Tuning an antibody against a RelE/ParE family toxin

The starting design is an antibody Fv modelled against a type II toxin-antitoxin RelE/ParE family toxin from Sphingomonadaceae, possibly a single domain of it. Every structure and binding effect here is computed, not measured.

Target: MKLEFAAEAEADLEAIAAFIARDSLQQALRFIAELREACESLTTFPRRFPVAHQDKRGEVRKALYGNYLIFFKIEEETIYVIHILHGATDYEVRFPAP

Starting design: VH: EVQLQESGPSLVKPSQTLSLTCSVTGDSITFGVWSWIRKFPGNKLEYMGYIDFSGGYVYHPSLKSRISITRDTSKNQYYLQLNSVTTEDTATYYCARGLLSYWGQGTSVTVSS VL: DIVLTQSPATLSVTPGDSVSLSCRASQSVESFLHWYQQKSHESPRLLIKYASTLESGIPSRFSGSGSGTDFTLSINSVETEDFGMYFCQQNFYESATFGGGTKLEIK

Structure prediction before any mutation:
Amino acid sequence: MKLEFAAEAEADLEAIAAFIARDSLQQALRFIAELREACESLTTFPRRFPVAHQDKRGEVRKALYGNYLIFFKIEEETIYVIHILHGATDYEVRFPAP
Amino acid sequence: EVQLQESGPSLVKPSQTLSLTCSVTGDSITFGVWSWIRKFPGNKLEYMGYIDFSGGYVYHPSLKSRISITRDTSKNQYYLQLNSVTTEDTATYYCARGLLSYWGQGTSVTVSS
Amino acid sequence: DIVLTQSPATLSVTPGDSVSLSCRASQSVESFLHWYQQKSHESPRLLIKYASTLESGIPSRFSGSGSGTDFTLSINSVETEDFGMYFCQQNFYESATFGGGTKLEIK
């Protein structure tokens, strides 16, 4: 099972890191490492996570880590992380309409 | 090197609760998928459930009312609790990681009066 | 629930024979089908993952093929250490299920 990050998800990680680094660079790096580890865990039983949104290209699933939601798709043998957003974010506006 | 070791009672009376511990060394259980599997007399395997960073999951319909899978990441251990056991729960119990590439040695549990 | 049906239930062979073991799924599991060996008094051992990928440290005489609903484990020139139980397992859905197993025994 392969893990890939969309450009938008990499940008999300950078934004999360920048936000936390305002208080502590060490904590920012540590949390980003934890988020990446949580994403690696998605490769086993990825369908255990609920569908958050369905668009014309398929199902988007979500996994909660800390206060952040990891949004991903399963495409053949690849987990494709498309967004990582704070749980309080109105994330429905970030996804294409059905 | 990841190692898993099951521990718990070898004999449990019917209607009691079976409680098992899996102790993990060589990797943190914080991430990944950590499973419980059992082998019945007659060499039949049953996948019982798992736990990951989002909590414990039991999908098998025959178990979901009786089973609990929990963890303590500070001890690097995860647990199986199976309530209201019968003689049909007599089996060898295994803990395993991920795609079941790492298995414990197994612990034999007999349910008998 | 996804049922994995393994056949034959028992396969008796002489060392040096080549054999094929079947696993059939009641619904498509794509390539999320894995093969395990279990010898007497040992824990199961992963042989093949994702239908055809040989696990590190497993002899090349083991191979897997198939996708969807029909899968095959092949052992080219069976050795004496190969006798034991063989299980297929799927993890395509929310939970894993195992096949009933095939016993490979000496003829």

Numbering runs sequentially along each chain. Binder residues are marked heavy or light, and all others are the target's.

Heavy F31 and heavy F53 lie against a target helix, near A38, and both reach Y65. Heavy V33, Y47 and Y50 gather around the target's loop residue F45, along with light N91 and A96. Heavy D52 forms a salt bridge with R48, while the light chain also meets M1, R47 and E77.

1. Heavy F31 rests against E34, E37, A38 and Y65, heavy G32 grazes S41, and heavy V33 contacts T44 and F45. How would heavy F31->Y + G32->Y + V33->T change engagement with the target? Prediction: It weakens engagement greatly. The mutant cannot be placed reliably. Added bulk at the glycine or added polarity on either side could be responsible.

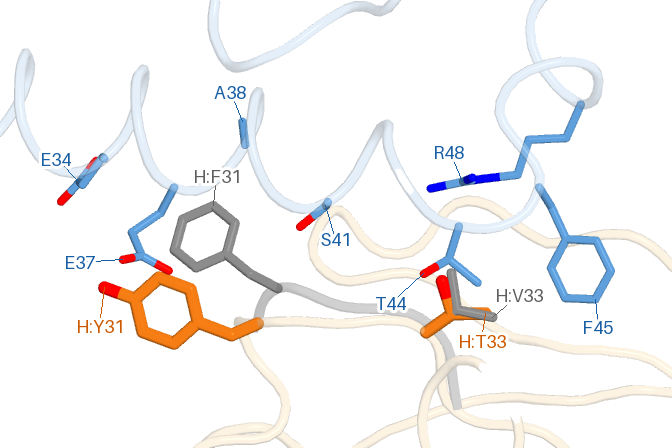
Heavy F31->Y and V33->T overlaid on the earlier pose near E34, A38 and F45, with old side chains gray, new ones orange and target residues blue. Each close-up shows one of several predicted models, with close polar atoms joined by dashes; the text follows the consensus of the predictions, so the two can differ.

2. Heavy F31 covers the helix, heavy Y50 touches F45 and R48, and heavy D52 pairs with R48. Would heavy F31->V + Y50->E + D52->Y bind better or worse than the best design so far? Prediction: Much worse. No dependable pose emerges. Two aromatic rings and a charge pair go at once, so the blame cannot be divided.

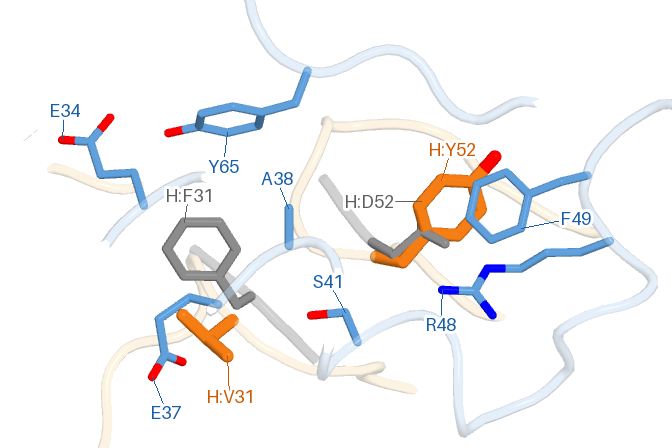
Heavy F31->V and D52->Y overlaid on the earlier pose near A38, R48 and Y65.

3. Light E94 brushes F45, R47 and R48, while heavy F31 and Y50 lie against the helix and F45 respectively. Is heavy F31->H + heavy Y50->Q + light E94->M an upgrade? Prediction: No, a large downgrade. The binding mode becomes uncertain. Histidine and glutamine may be too polar for these nonpolar contacts.

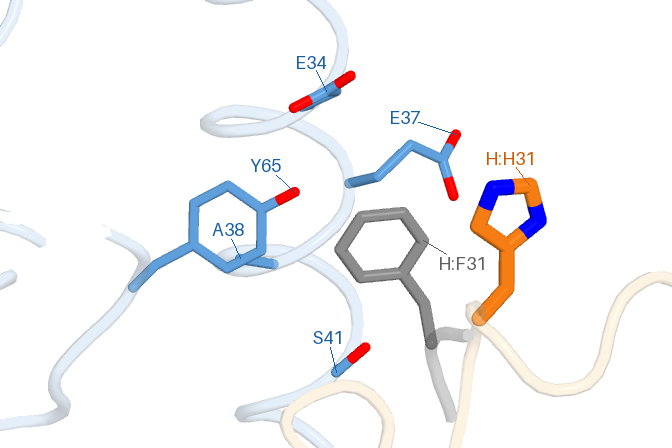
Heavy F31->H overlaid on the earlier pose near E34, A38 and Y65.

4. Light F32 leans on M1, heavy F31 on the helix and heavy Y50 on F45 and R48. Does heavy F31->I + heavy Y50->E + light F32->V help, hurt or make no difference? Prediction: It hurts badly. Again the pose is unresolved, perhaps because so much aromatic surface is lost. These first mutants all change heavy F31, but never alone.

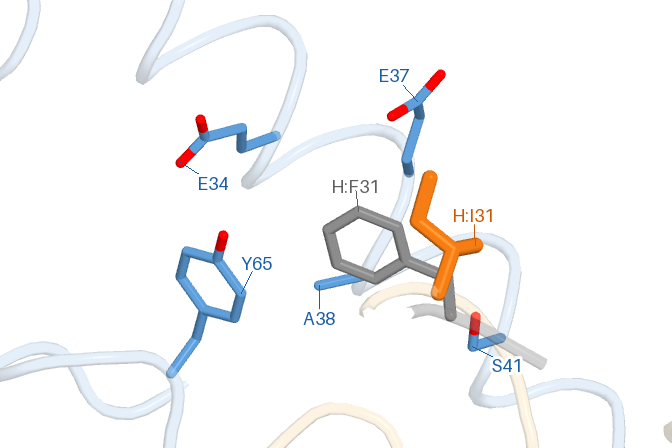
Heavy F31->I beside E34, A38 and Y65.

5. Heavy F53 sits against A38, S41 and Y65. How would heavy F53->P change engagement? Prediction: It weakens engagement. The mutant has no trustworthy placement. Proline lacks the ring's reach and constrains the backbone, and either effect could unsettle the loop.

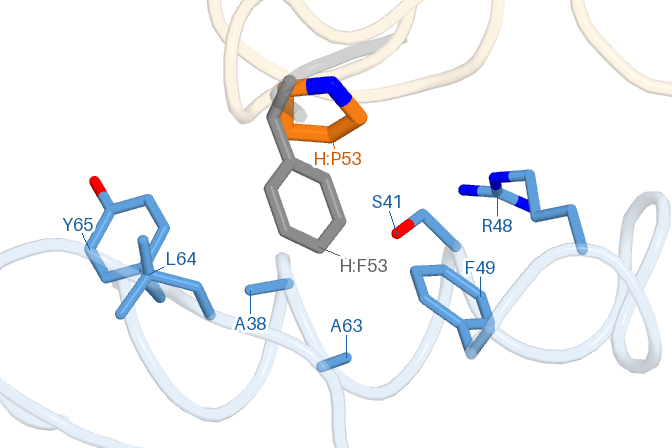
Heavy F53->P beside A38, S41 and Y65.

6. Light N91 touches F45. Would light N91->D bind better or worse than the best design so far? Prediction: Better. Aspartate keeps a similar shape and the same contact, so contacts do not explain the gain. Its negative charge may suit a region that includes R47 and R48. This replacement is carried forward.

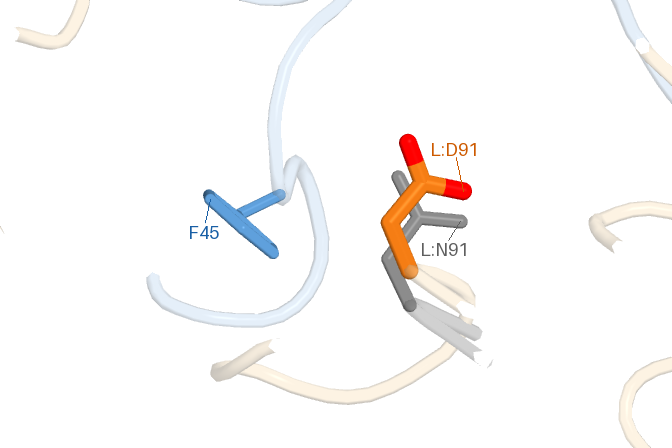
Light N91->D beside F45.

7. Heavy L99 and light V29 have no lasting target contact, and light S95 only skims F45. Is heavy L99->N + light V29->I + light S95->T an upgrade? Prediction: Yes, an upgrade. The new residues touch no more than the old, but heavy F53 now reaches L42. A subtle shift in the loops may be responsible. All three replacements are kept.

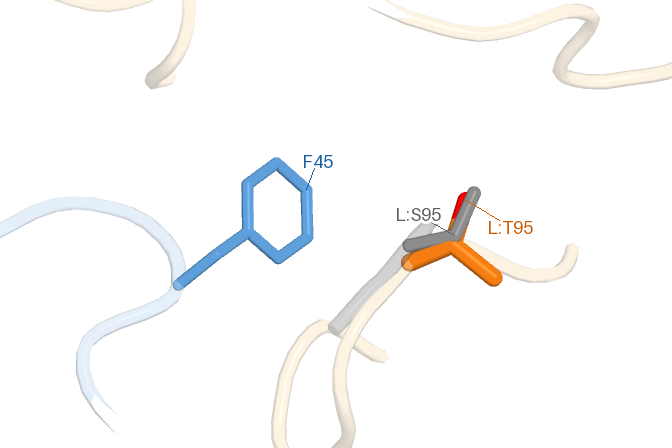
Light S95->T beside F45.

8. Heavy D52 pairs with R48, and light Y93 grazes F45. Light Y50 now touches M1 and E77 and hydrogen-bonds to the M1 backbone. Does heavy D52->F + light Y50->F + light Y93->I help, hurt or make no difference? Prediction: It hurts. Heavy F52 contacts R48 and F49 but cannot form the salt bridge, and light F50 loses the hydrogen bond. Heavy G32 also loses a backbone hydrogen bond to S41, and heavy F53 leaves L42. A new hydrogen bond from heavy S54 to the L64 backbone apparently cannot compensate.

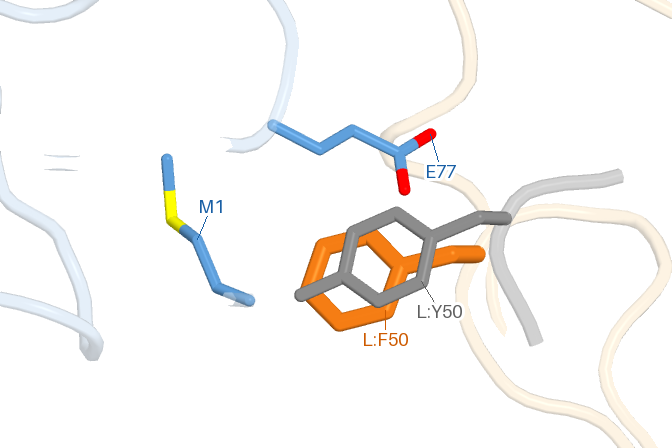
Light Y50->F beside M1 and E77.

9. Heavy S54 makes only glancing contact with L64. How would heavy S54->D change engagement? Prediction: It weakens engagement. Aspartate touches L64 just as faintly, so contacts offer no explanation. An unpaired negative charge beside nonpolar surface may be costly.

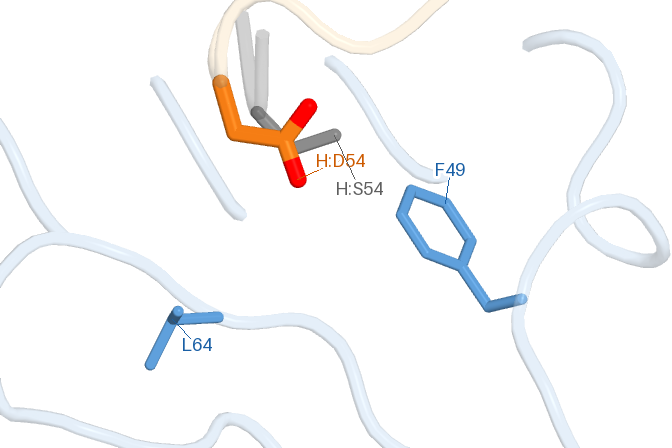
Heavy S54->D beside F49 and L64.

10. Light S31 now just brushes E77, light Y50 holds M1 and E77, and light E94 rests on R48. Would light S31->G + Y50->R + E94->T bind better or worse than the best design so far? Prediction: Neither; about the same. Light G31 loses contact, light T94 still meets R48, and light R50 trades the M1 contacts for a salt bridge with E77. Gains and losses plausibly cancel, and nothing is kept.

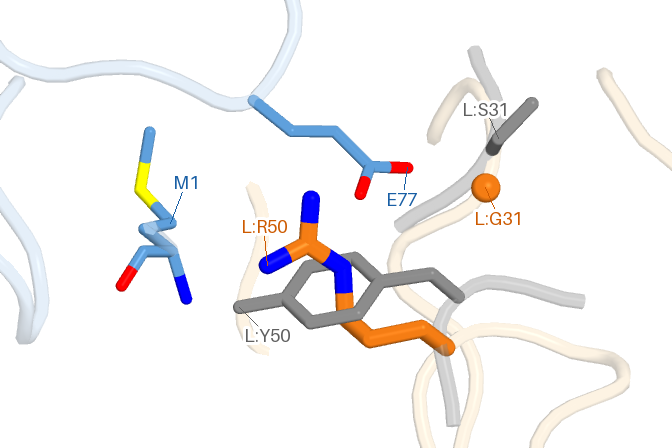
Light Y50->R and S31->G beside M1 and E77.

11. Heavy T30 has no stable target contact, while heavy S54 skims L64 and light Y93 skims F45. Is heavy T30->R + heavy S54->R + light Y93->E an upgrade? Prediction: Yes, an upgrade. Heavy R30 forms a salt bridge with E34, heavy R54 lies against F49, and light E93 stays peripheral. Arginine's length and charge suit both an acid and an aromatic ring, though no replacement is isolated here. All three go forward.

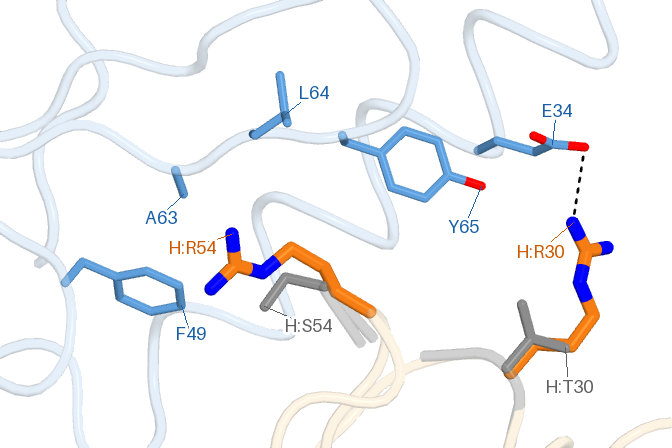
Heavy S54->R and T30->R beside F49 and E34.

12. Light F92 lies against R47 and hydrogen-bonds to it through the backbone. Does light F92->Y help, hurt or make no difference? Prediction: It is neutral. Both contacts persist, and the added hydroxyl seems to find no partner. Phenylalanine stays.

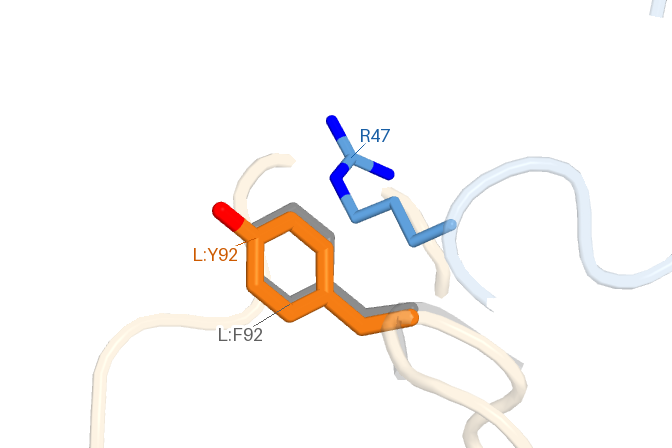
Light F92->Y beside R47.

13. Light F32 contacts M1, light F92 contacts R47, and light E94 contacts R48. How would light F32->W + F92->Y + E94->S change engagement? Prediction: It leaves engagement about the same. The R47 and R48 contacts survive, and light W32 extends to P46 and R47. However, light Y50 loses its hydrogen bond to M1, which may offset the extra packing. The mutant is set aside.

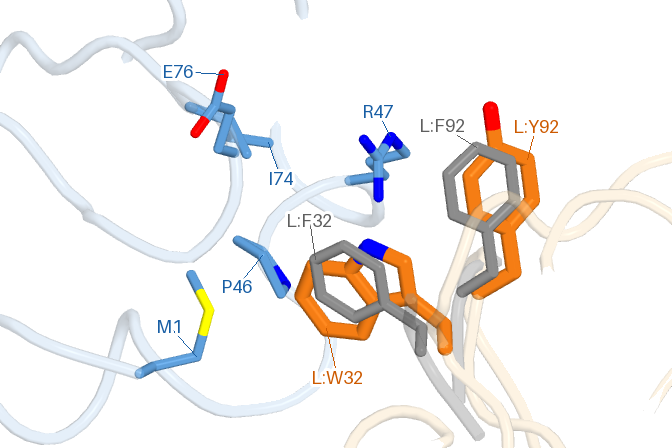
Light F32->W and F92->Y beside M1, P46 and R47.

14. Heavy Y50 spans F45 and R48. Would heavy Y50->L bind better or worse than the best design so far? Prediction: Worse. Leucine keeps F45 but misses R48, which heavy V58 now touches. A broad ring probably serves both partners best, consistent with the earlier mutants carrying glutamate or glutamine here.

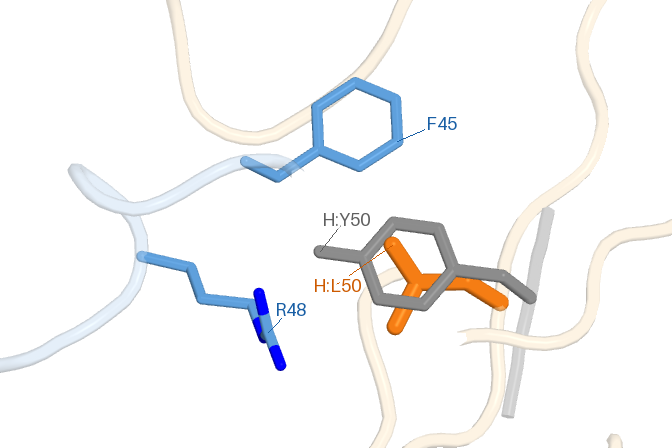
Heavy Y50->L beside F45 and R48.

15. Heavy I29 makes no sustained target contact, while light F32 meets M1 and light F92 meets R47. Is heavy I29->V + light F32->W + light F92->Y an upgrade? Prediction: No, more of a sidegrade. Heavy V29 stays out of contact. Tryptophan again adds P46 and R47 while light Y50 loses its hydrogen bond, suggesting the same trade. Nothing is carried forward.

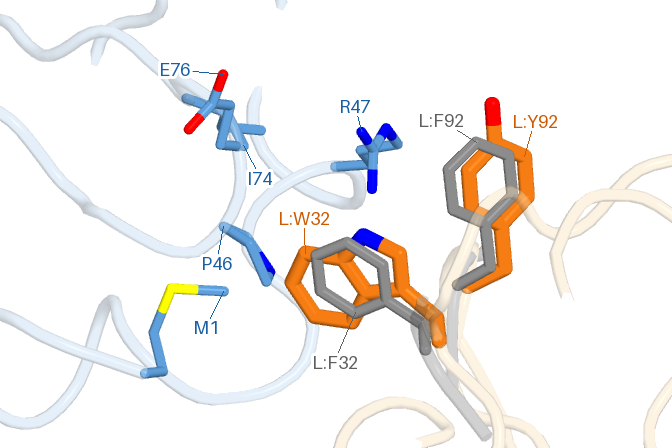
Light F32->W and F92->Y beside M1, P46 and R47.

16. Heavy F53 now nestles among A38, S41, L42, F49 and Y65. Heavy R54 touches F49, and light E94 touches R48. Does heavy F53->W + heavy R54->W + light E94->V help, hurt or make no difference? Prediction: It hurts badly. Heavy W53 retains only A38 and Y65, and heavy W54 merely grazes L64. Light V94 still meets R48, but heavy D52 loses its packing there. The adjacent tryptophans are probably too bulky for the loop to seat well.

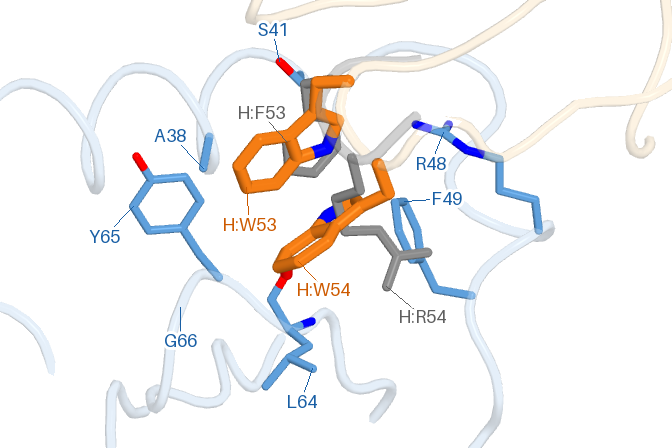
Heavy F53->W and R54->W beside A38, F49, L64 and Y65.

The best design overall is mutant 11, which carries heavy T30->R + S54->R + L99->N and light V29->I + N91->D + Y93->E + S95->T. It is predicted to bind far better than the starting design, with a confidently modelled interface.

Final design: VH: EVQLQESGPSLVKPSQTLSLTCSVTGDSIRFGVWSWIRKFPGNKLEYMGYIDFRGGYVYHPSLKSRISITRDTSKNQYYLQLNSVTTEDTATYYCARGNLSYWGQGTSVTVSS VL: DIVLTQSPATLSVTPGDSVSLSCRASQSIESFLHWYQQKSHESPRLLIKYASTLESGIPSRFSGSGSGTDFTLSINSVETEDFGMYFCQQDFEETATFGGGTKLEIK

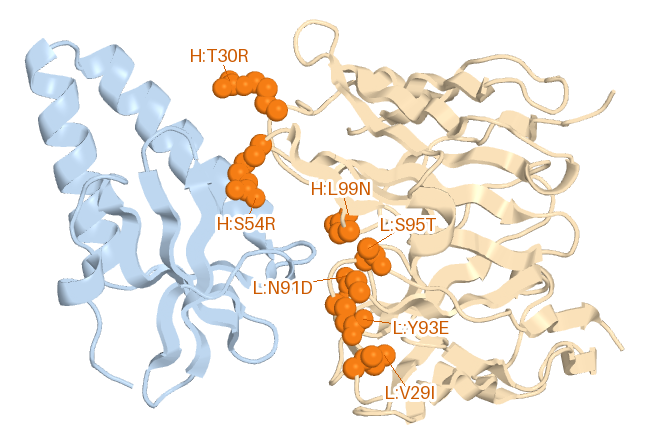
The whole final complex, with the target pale blue, the binder pale orange and side chains that differ from the start as orange spheres.

For this target, the predictions favor an aromatic core: phenylalanines at heavy 31 and 53 against A38 and Y65, and tyrosine at heavy 50 across F45 and R48. Heavy V33, heavy Y47 and light A96 help enclose F45. The evidence is most direct for heavy 50 and 53, which were each changed alone.

Around that core, they favor well-placed charges: aspartate at light 91, aspartate at heavy 52 facing R48, and arginines at heavy 30 and 54 reaching E34 and F49. Of these, only light D91 shows its benefit in isolation. The light-chain rim is more forgiving, accepting either phenylalanine or tyrosine at 92 and, in combinations, tryptophan at 32, arginine at 50, and serine or threonine at 94.

The predictions argue against stripping rings from the core, proline at heavy 53, aspartate at heavy 54, and paired tryptophans at those two positions.